Reading a minibinder interface on a PNPLA domain-containing protein

A tryptophan sits on one helix of this target, a PNPLA domain-containing protein, just beyond a run of leucines. The rest of the binding site includes further aromatic side chains and several loop arginines.

The target sequence: MSQRALVVEGGAMRGIFAAGVLDAFLEKKHQDFDFAVGASAGSTNLIGYLAGNHGRSRQVITDHACRPDFINWSRFMSGGHLCDVHWLWHQSRIDVPLNLERHWQGNTSLWVVTTSIEDGAPRYFQTQPSNLDEVITASCSIPFAYRDFPKVAGHPMTDGGLADSIPVRWAYEQGARDITVVLSRPQGFRKRPSALTPLLKPWARDIPAFYEAMAKRTDVYNRALDFIDSPPDDCCLNVIAPPMHFPVNRLTTNVEKLQQGYQQGHRAGLQSLGVEKAVVG

The starting minibinder, 91 residues long: MSFEEMNFDQRVDRTEELSRELAALHKEVPELAGRFLPYVIAFITLYPDLKYTDNEEGAKPLAQMKNAIDVVIENFLPARDEVYRRKGILH

Co-folded model of the target and the binder:
Amino acid sequence: MSQRALVVEGGAMRGIFAAGVLDAFLEKKHQDFDFAVGASAGSTNLIGYLAGNHGRSRQVITDHACRPDFINWSRFMSGGHLCDVHWLWHQSRIDVPLNLERHWQGNTSLWVVTTSIEDGAPRYFQTQPSNLDEVITASCSIPFAYRDFPKVAGHPMTDGGLADSIPVRWAYEQGARDITVVLSRPQGFRKRPSALTPLLKPWARDIPAFYEAMAKRTDVYNRALDFIDSPPDDCCLNVIAPPMHFPVNRLTTNVEKLQQGYQQGHRAGLQSLGVEKAVVG
Amino acid sequence: MSFEEMNFDQRVDRTEELSRELAALHKEVPELAGRFLPYVIAFITLYPDLKYTDNEEGAKPLAQMKNAIDVVIENFLPARDEVYRRKGILH
Repeated sequence: MSQRALVVEGGAMRGIFAAGVLDAFLEKKHQDFDFAVGASAGSTNLIGYLAGNHGRSRQVITDHACRPDFINWSRFMSGGHLCDVHWLWHQSRIDVPLNLERHWQGNTSLWVVTTSIEDGAPRYFQTQPSNLDEVITASCSIPFAYRDFPKVAGHPMTDGGLADSIPVRWAYEQGARDITVVLSRPQGFRKRPSALTPLLKPWARDIPAFYEAMAKRTDVYNRALDFIDSPPDDCCLNVIAPPMHFPVNRLTTNVEKLQQGYQQGHRAGLQSLGVEKAVVG
Repeated sequence: MSFEEMNFDQRVDRTEELSRELAALHKEVPELAGRFLPYVIAFITLYPDLKYTDNEEGAKPLAQMKNAIDVVIENFLPARDEVYRRKGILH
């Protein structure tokens, strides 16, 4: 029996787009997925959606993620984290609680992507009450911007966006044939090969699997887009992406631009469901 | 020429030189090299994205990242030279 999947890309502050899409889905009760999968900001957007907390991701992104407790260059220069993902996750859970019982009792499993430091390969963890904090913070732990490699099930991990930022092929391999994909970059976007990745080569002896993951990340990302552009004949994709003039990048803390990004996501979510707001009547 | 005054290709070349120097000292003075490696990696990882958003929103993070590399240069190179003096490579 084929399954229905929801795939949400990460992208740090660009995740405000998916926050809008998923709030539109909640408003229209569009929530009949067998499983959802996301990396980094995609996973945090998904848990809020699956808990039924309308507006939570918007609030966290426009408030907590804009505080100097989260992104702090002075702290980074003093040897601390640039992006304190542990603070962001735990403080936002206190200030804007998740209705996790709704998720645990619901019919949609959540899978979170991490990257193993040991072999550079993606790992896919089904969230449970006992591992939620561990898995989410590991998935959001941007290499070196968060100075630790959090362990999941005893193994050191880094941000899932390294090994599988858009886990659409994984969802297909798990049996999904009706896949909704929420991207954080406009249609037509392709990552360019980085001339800067070879600069990590001198360190490759000490961290060979991590270096390989860094070196491959552009190709891995663009191959996921190839799958989206030309899916298998038995797979139906519904792709939702930001417009070309999307005002938010990975580090944007301007609240007005974040609100614009949210509204664009909300509109895109409604449009994907066949609901359009006519400008001219 | 300062790092801020460089174009994209010059910044890549300068960062490559710094990365090779840090790697060369990793075995000799691992604490020093390890202290500064995260800044070089953050630059490598984030700068290409910031270049494409280098307007009002991109200018501040780019300036902060450039400052981080300047701090590496200001503190790393004297420490490197001192190691080389102790080993008789530099006088």

Every structure and outcome here comes from comparing computer predictions, and none is measured. Each variant is built on the best design so far, the incumbent, and judged against it.

Problem: What do valine in place of Pro38 and tryptophan in place of Tyr52 do together? Both lie in the binder's second helix, where the proline touches target Phe76, Phe144 and Arg147, and the tyrosine hydrogen-bonds to target Arg192.

Solution: The variant is predicted to bind worse. It has no reliable placement on the target, so contacts cannot explain the loss, and neither mutation can be blamed alone.

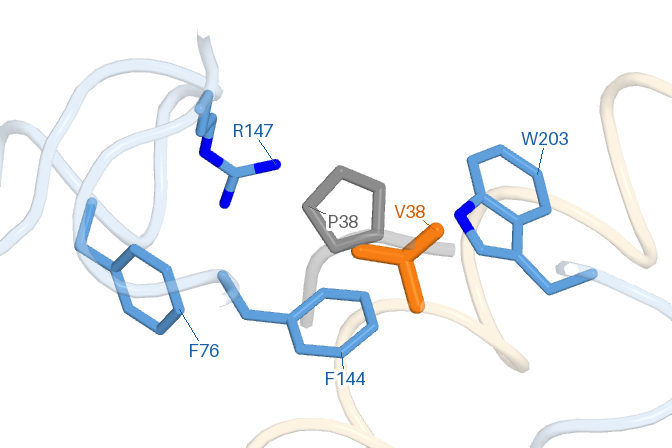
Valine (orange) in place of Pro38 (gray), with target Phe76, Phe144 and Arg147 in blue. Each close-up shows one of several predicted models, with close polar atoms joined by dashes; the text counts only contacts that most of the models share.

Problem: What about glutamate in place of Ile41, a second-helix residue resting against target Phe144 and Leu200?

Solution: Computed binding goes down, and the modelled complex is uncertain. A carboxylate probably pays too much to shed its water between these hydrophobic neighbours.

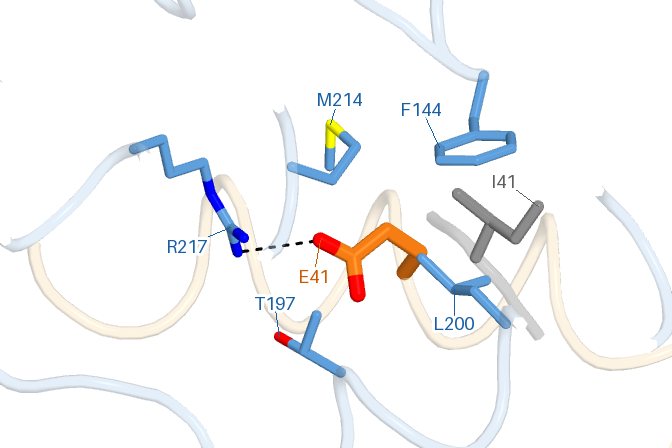
Glutamate in place of Ile41, near target Phe144, Leu200 and Met214.

Problem: Binder Thr53, in a loop, touches and hydrogen-bonds to target Asn249. How does aspartate in its place fare?

Solution: This variant is predicted to bind far better and becomes the incumbent. Aspartate stays against Asn249 and forms salt bridges with target Arg14 and Arg185, so complementary charge is the likely reason. Elsewhere, binder Ser19 gains hydrogen bonds to target Trp203, while binder Tyr52 releases target Arg192.

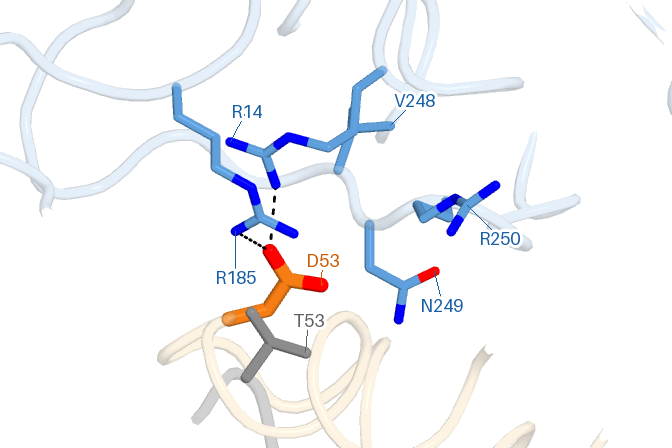
Aspartate in place of Thr53, with target Arg14, Arg185 and Asn249.

Problem: What follows from valine in place of His26, which leans on target Trp203 from the binder's first helix?

Solution: The calculation strongly disfavors it. Valine makes no lasting target contact, probably because it is too short to reach the tryptophan ring.

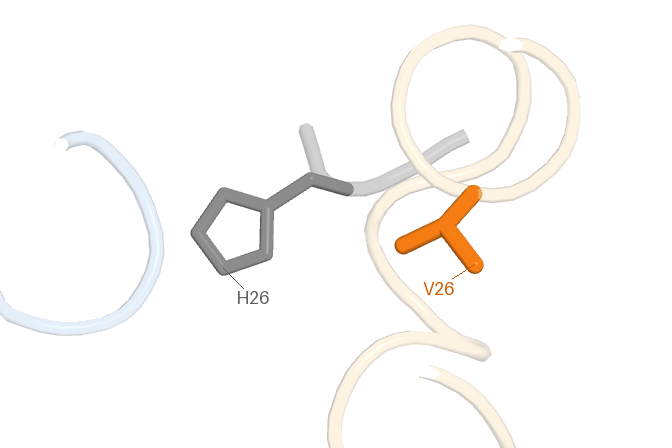
Valine in place of His26, with the old binder laid onto the new pose.

Problem: Binder loop residue Asn55 only grazes the target from Phe246 to Asn249. What does phenylalanine do in its place?

Solution: The variant is predicted to bind much more weakly. The ring finds no steady partner, and the binder shifts, its Ser19 and Ala23 losing contact with target Trp203. This loop may need a small polar residue to sit properly.

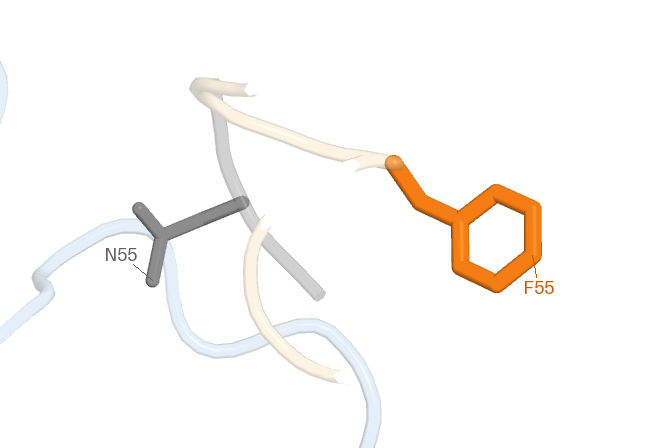
Phenylalanine in place of Asn55, with the old binder laid onto the new pose.

Problem: How does isoleucine in place of Thr45 compare? The backbone of this second-helix threonine hydrogen-bonds to target Arg217.

Solution: The mutation is computed to be highly unfavorable, and no dependable arrangement emerges. A backbone bond does not explain a side-chain preference, though the extra bulk or missing hydroxyl may matter.

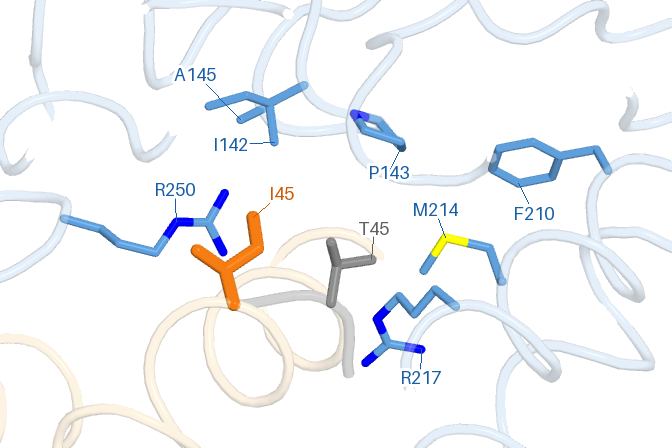
Isoleucine in place of Thr45, with target Ile142, Pro143 and Arg217.

Problem: In the binder's third helix, Gln64 lies against target Trp73 and hydrogen-bonds to it. What happens with aspartate in its place?

Solution: Predicted binding weakens. Both interactions with Trp73 survive, so the local contacts offer no clear explanation, although binder Ser19 and Tyr52 lose contacts farther away.

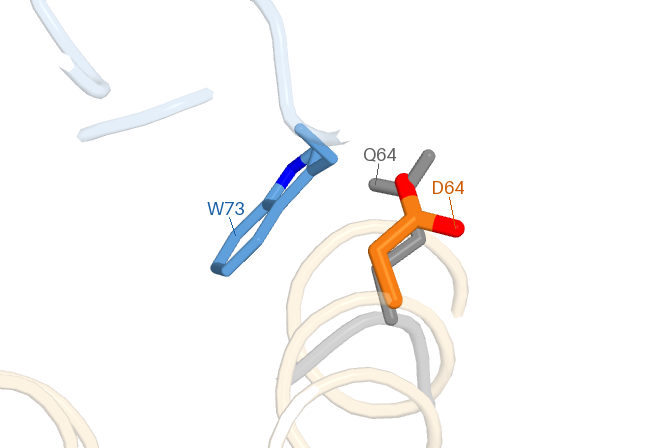
Aspartate in place of Gln64, beside target Trp73.

Problem: What is the effect of methionine in place of Tyr39? This second-helix tyrosine nestles against target Phe76 and Met77, hydrogen-bonding to their backbone and to target Arg147.

Solution: Methionine is disfavored by the calculation. It preserves the packing but makes none of the hydrogen bonds, suggesting that nonpolar contact alone falls short here.

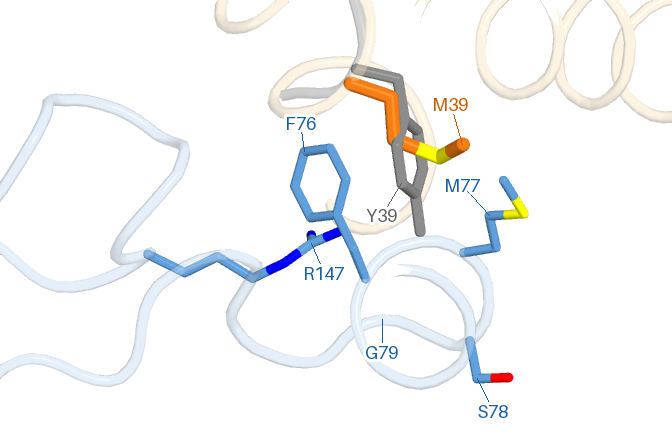
Methionine in place of Tyr39, with target Phe76, Met77 and Arg147.

Problem: And methionine in place of Pro61, which meets target Leu251 from the third helix?

Solution: This variant is predicted to bind worse. Methionine leaves Leu251 and merely brushes target Trp73, perhaps because the spot suits a more compact side chain.

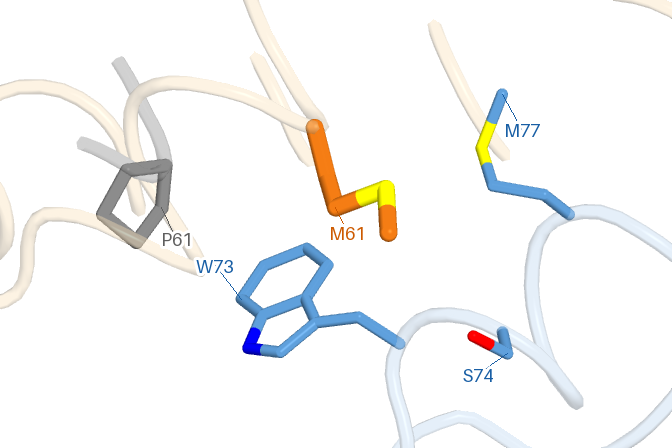
Methionine in place of Pro61, with target Trp73, Ser74 and Met77.

Problem: Thr15, in the binder's first helix, touches target Leu199. What comes of lysine in its place?

Solution: Computed binding drops sharply, leaving the binder's position in doubt. A long, charged side chain plausibly clashes with this leucine-rich surface.

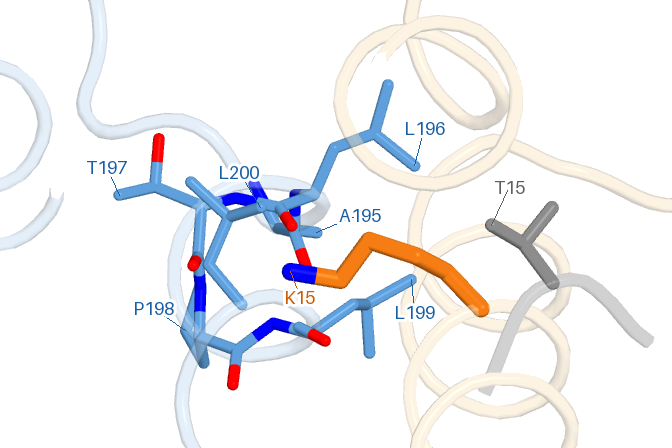
Lysine in place of Thr15, laid onto the earlier pose near target Leu196, Leu199 and Leu200.

Problem: What does isoleucine in place of Ser19 change? This first-helix serine hydrogen-bonds to target Trp203 and the backbone of target Leu199.

Solution: The variant is predicted to bind more tightly and takes over as incumbent. Isoleucine gives up those bonds and settles against target Leu196, as does binder Arg20. Binder Ala23 now meets Leu199, which binder Thr15 and Glu16 leave. Covering the leucines seems to be worth more than the serine's polar contacts.

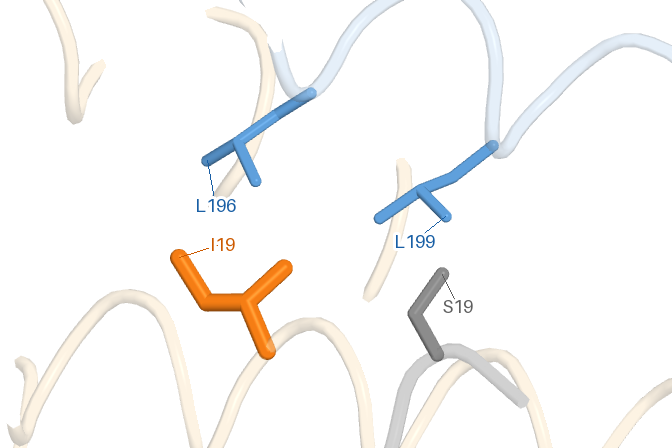
Isoleucine in place of Ser19, with target Leu196 and Leu199.

Problem: How do aspartate in place of Pro48 and threonine in place of Pro61 fare as a pair? Pro48, in the second helix, has only glancing contact with target Ser194 and Arg217, while Pro61 rests on target Leu251.

Solution: Computed binding goes up, and both mutations enter the incumbent. Asp48 hydrogen-bonds to Ser194 and forms a salt bridge with Arg217. Thr61 keeps the Leu251 contact that methionine lost and adds a hydrogen bond to target Asn249. Either mutation could account for the gain, since neither is tested alone.

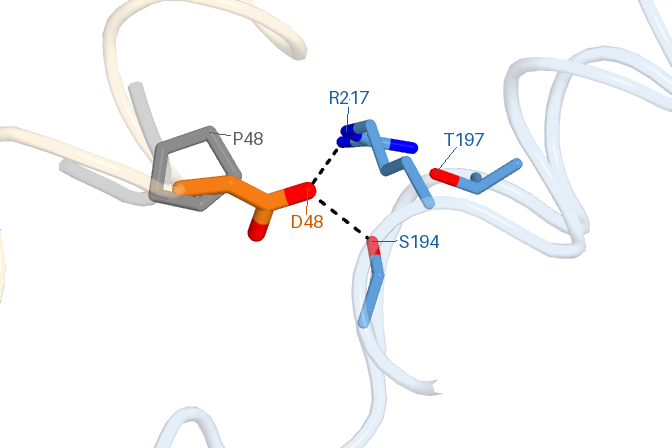
Aspartate in place of Pro48, with target Ser194, Thr197 and Arg217.

Problem: What about tryptophan in place of Tyr39? The tyrosine now hydrogen-bonds to target Arg147 and the backbone of target Phe76, Met77 and Gly79.

Solution: Predicted binding is about the same, so tyrosine stays. Tryptophan lies against all four residues and keeps the bond to the Phe76 backbone. Its broader ring may offset the bonds it loses.

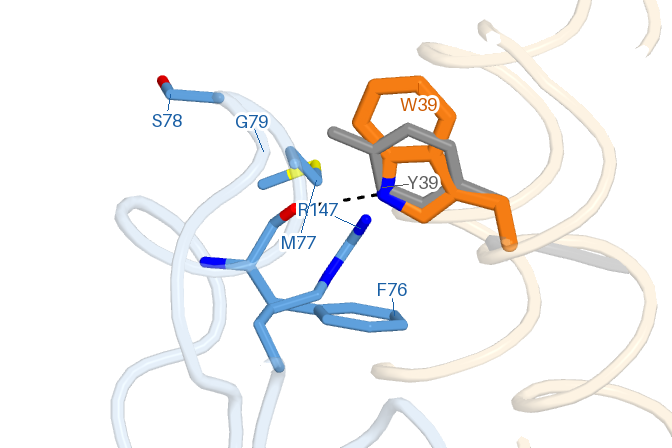
Tryptophan in place of Tyr39, with target Phe76, Met77, Gly79 and Arg147.

Problem: Ala33, in the binder's second helix, just reaches target Trp203. How does glutamate in its place compare?

Solution: The calculation has no real preference, and the incumbent stands. Glutamate makes fuller contact with Trp203 but approaches the negatively charged target Asp206, so packing and repulsion may cancel.

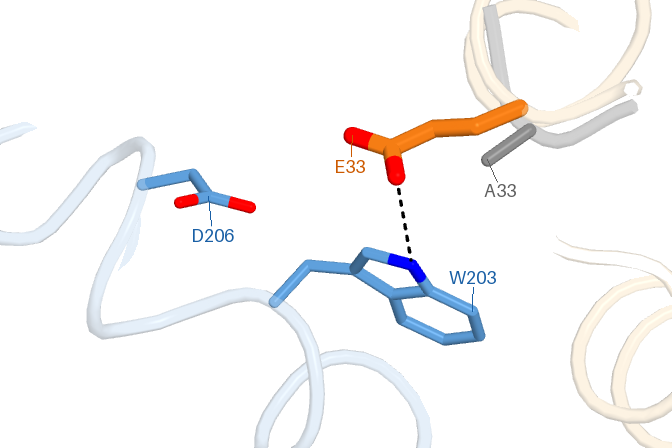
Glutamate in place of Ala33, with target Trp203 and Asp206.

Problem: What happens with glutamine in place of Tyr39, the residue engaging target Phe76, Met77, Gly79 and Arg147?

Solution: Computed binding is essentially unchanged, and tyrosine is kept. Glutamine touches Phe76 and hydrogen-bonds to the backbone of Phe76 and Met77. Tyrosine, tryptophan and glutamine can all donate such a bond, which may be what methionine lacks, although methionine was tested on an earlier incumbent.

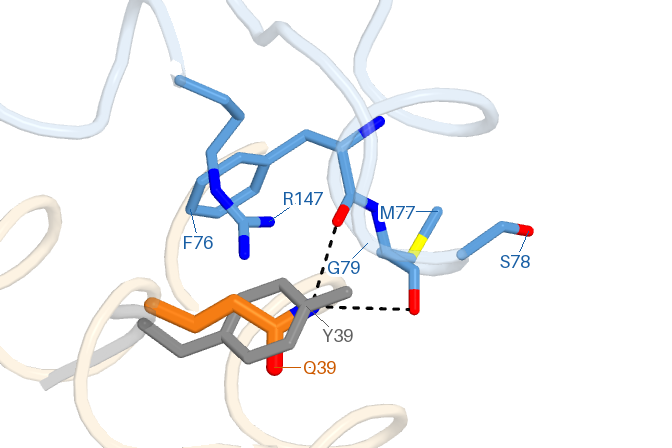
Glutamine in place of Tyr39, with target Phe76, Met77 and Arg147.

The best design overall carries Ile19, Asp48, Asp53 and Thr61, and is predicted to bind far better than the start, with a confidently modelled interface.

Its sequence: MSFEEMNFDQRVDRTEELIRELAALHKEVPELAGRFLPYVIAFITLYDDLKYDDNEEGAKTLAQMKNAIDVVIENFLPARDEVYRRKGILH

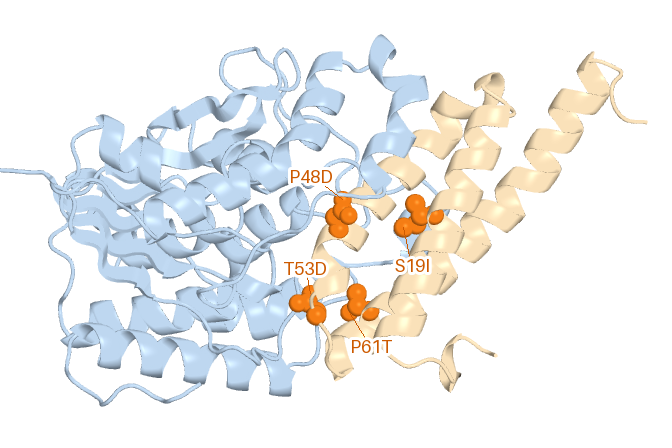
The final complex, with the target pale blue, the binder pale orange and the mutated side chains as orange spheres.

The predictions favor a binder that answers the target's arginines with acids. Binder Asp53, facing target Arg185, is the clearest case, and binder Asp49 pairs with target Arg185 and Arg250. Asp48, by target Arg217, is favored jointly with a compact, polar Thr61 by target Asn249 and Leu251.

On the hydrophobic surface, they favor nonpolar side chains at binder positions 19 and 41, covering target Leu196, Phe144 and Leu200, along with a residue at 26 that reaches target Trp203, as histidine does. Position 39 accepts several shapes, apparently provided they hydrogen-bond to the target's Phe76 backbone.

The calculations argue against glutamate at binder position 41, lysine at 15 and aspartate at 64, each of which puts charge beside a hydrophobic target residue. They also discourage the larger nonpolar side chains tried at binder positions 45, 55 and 61.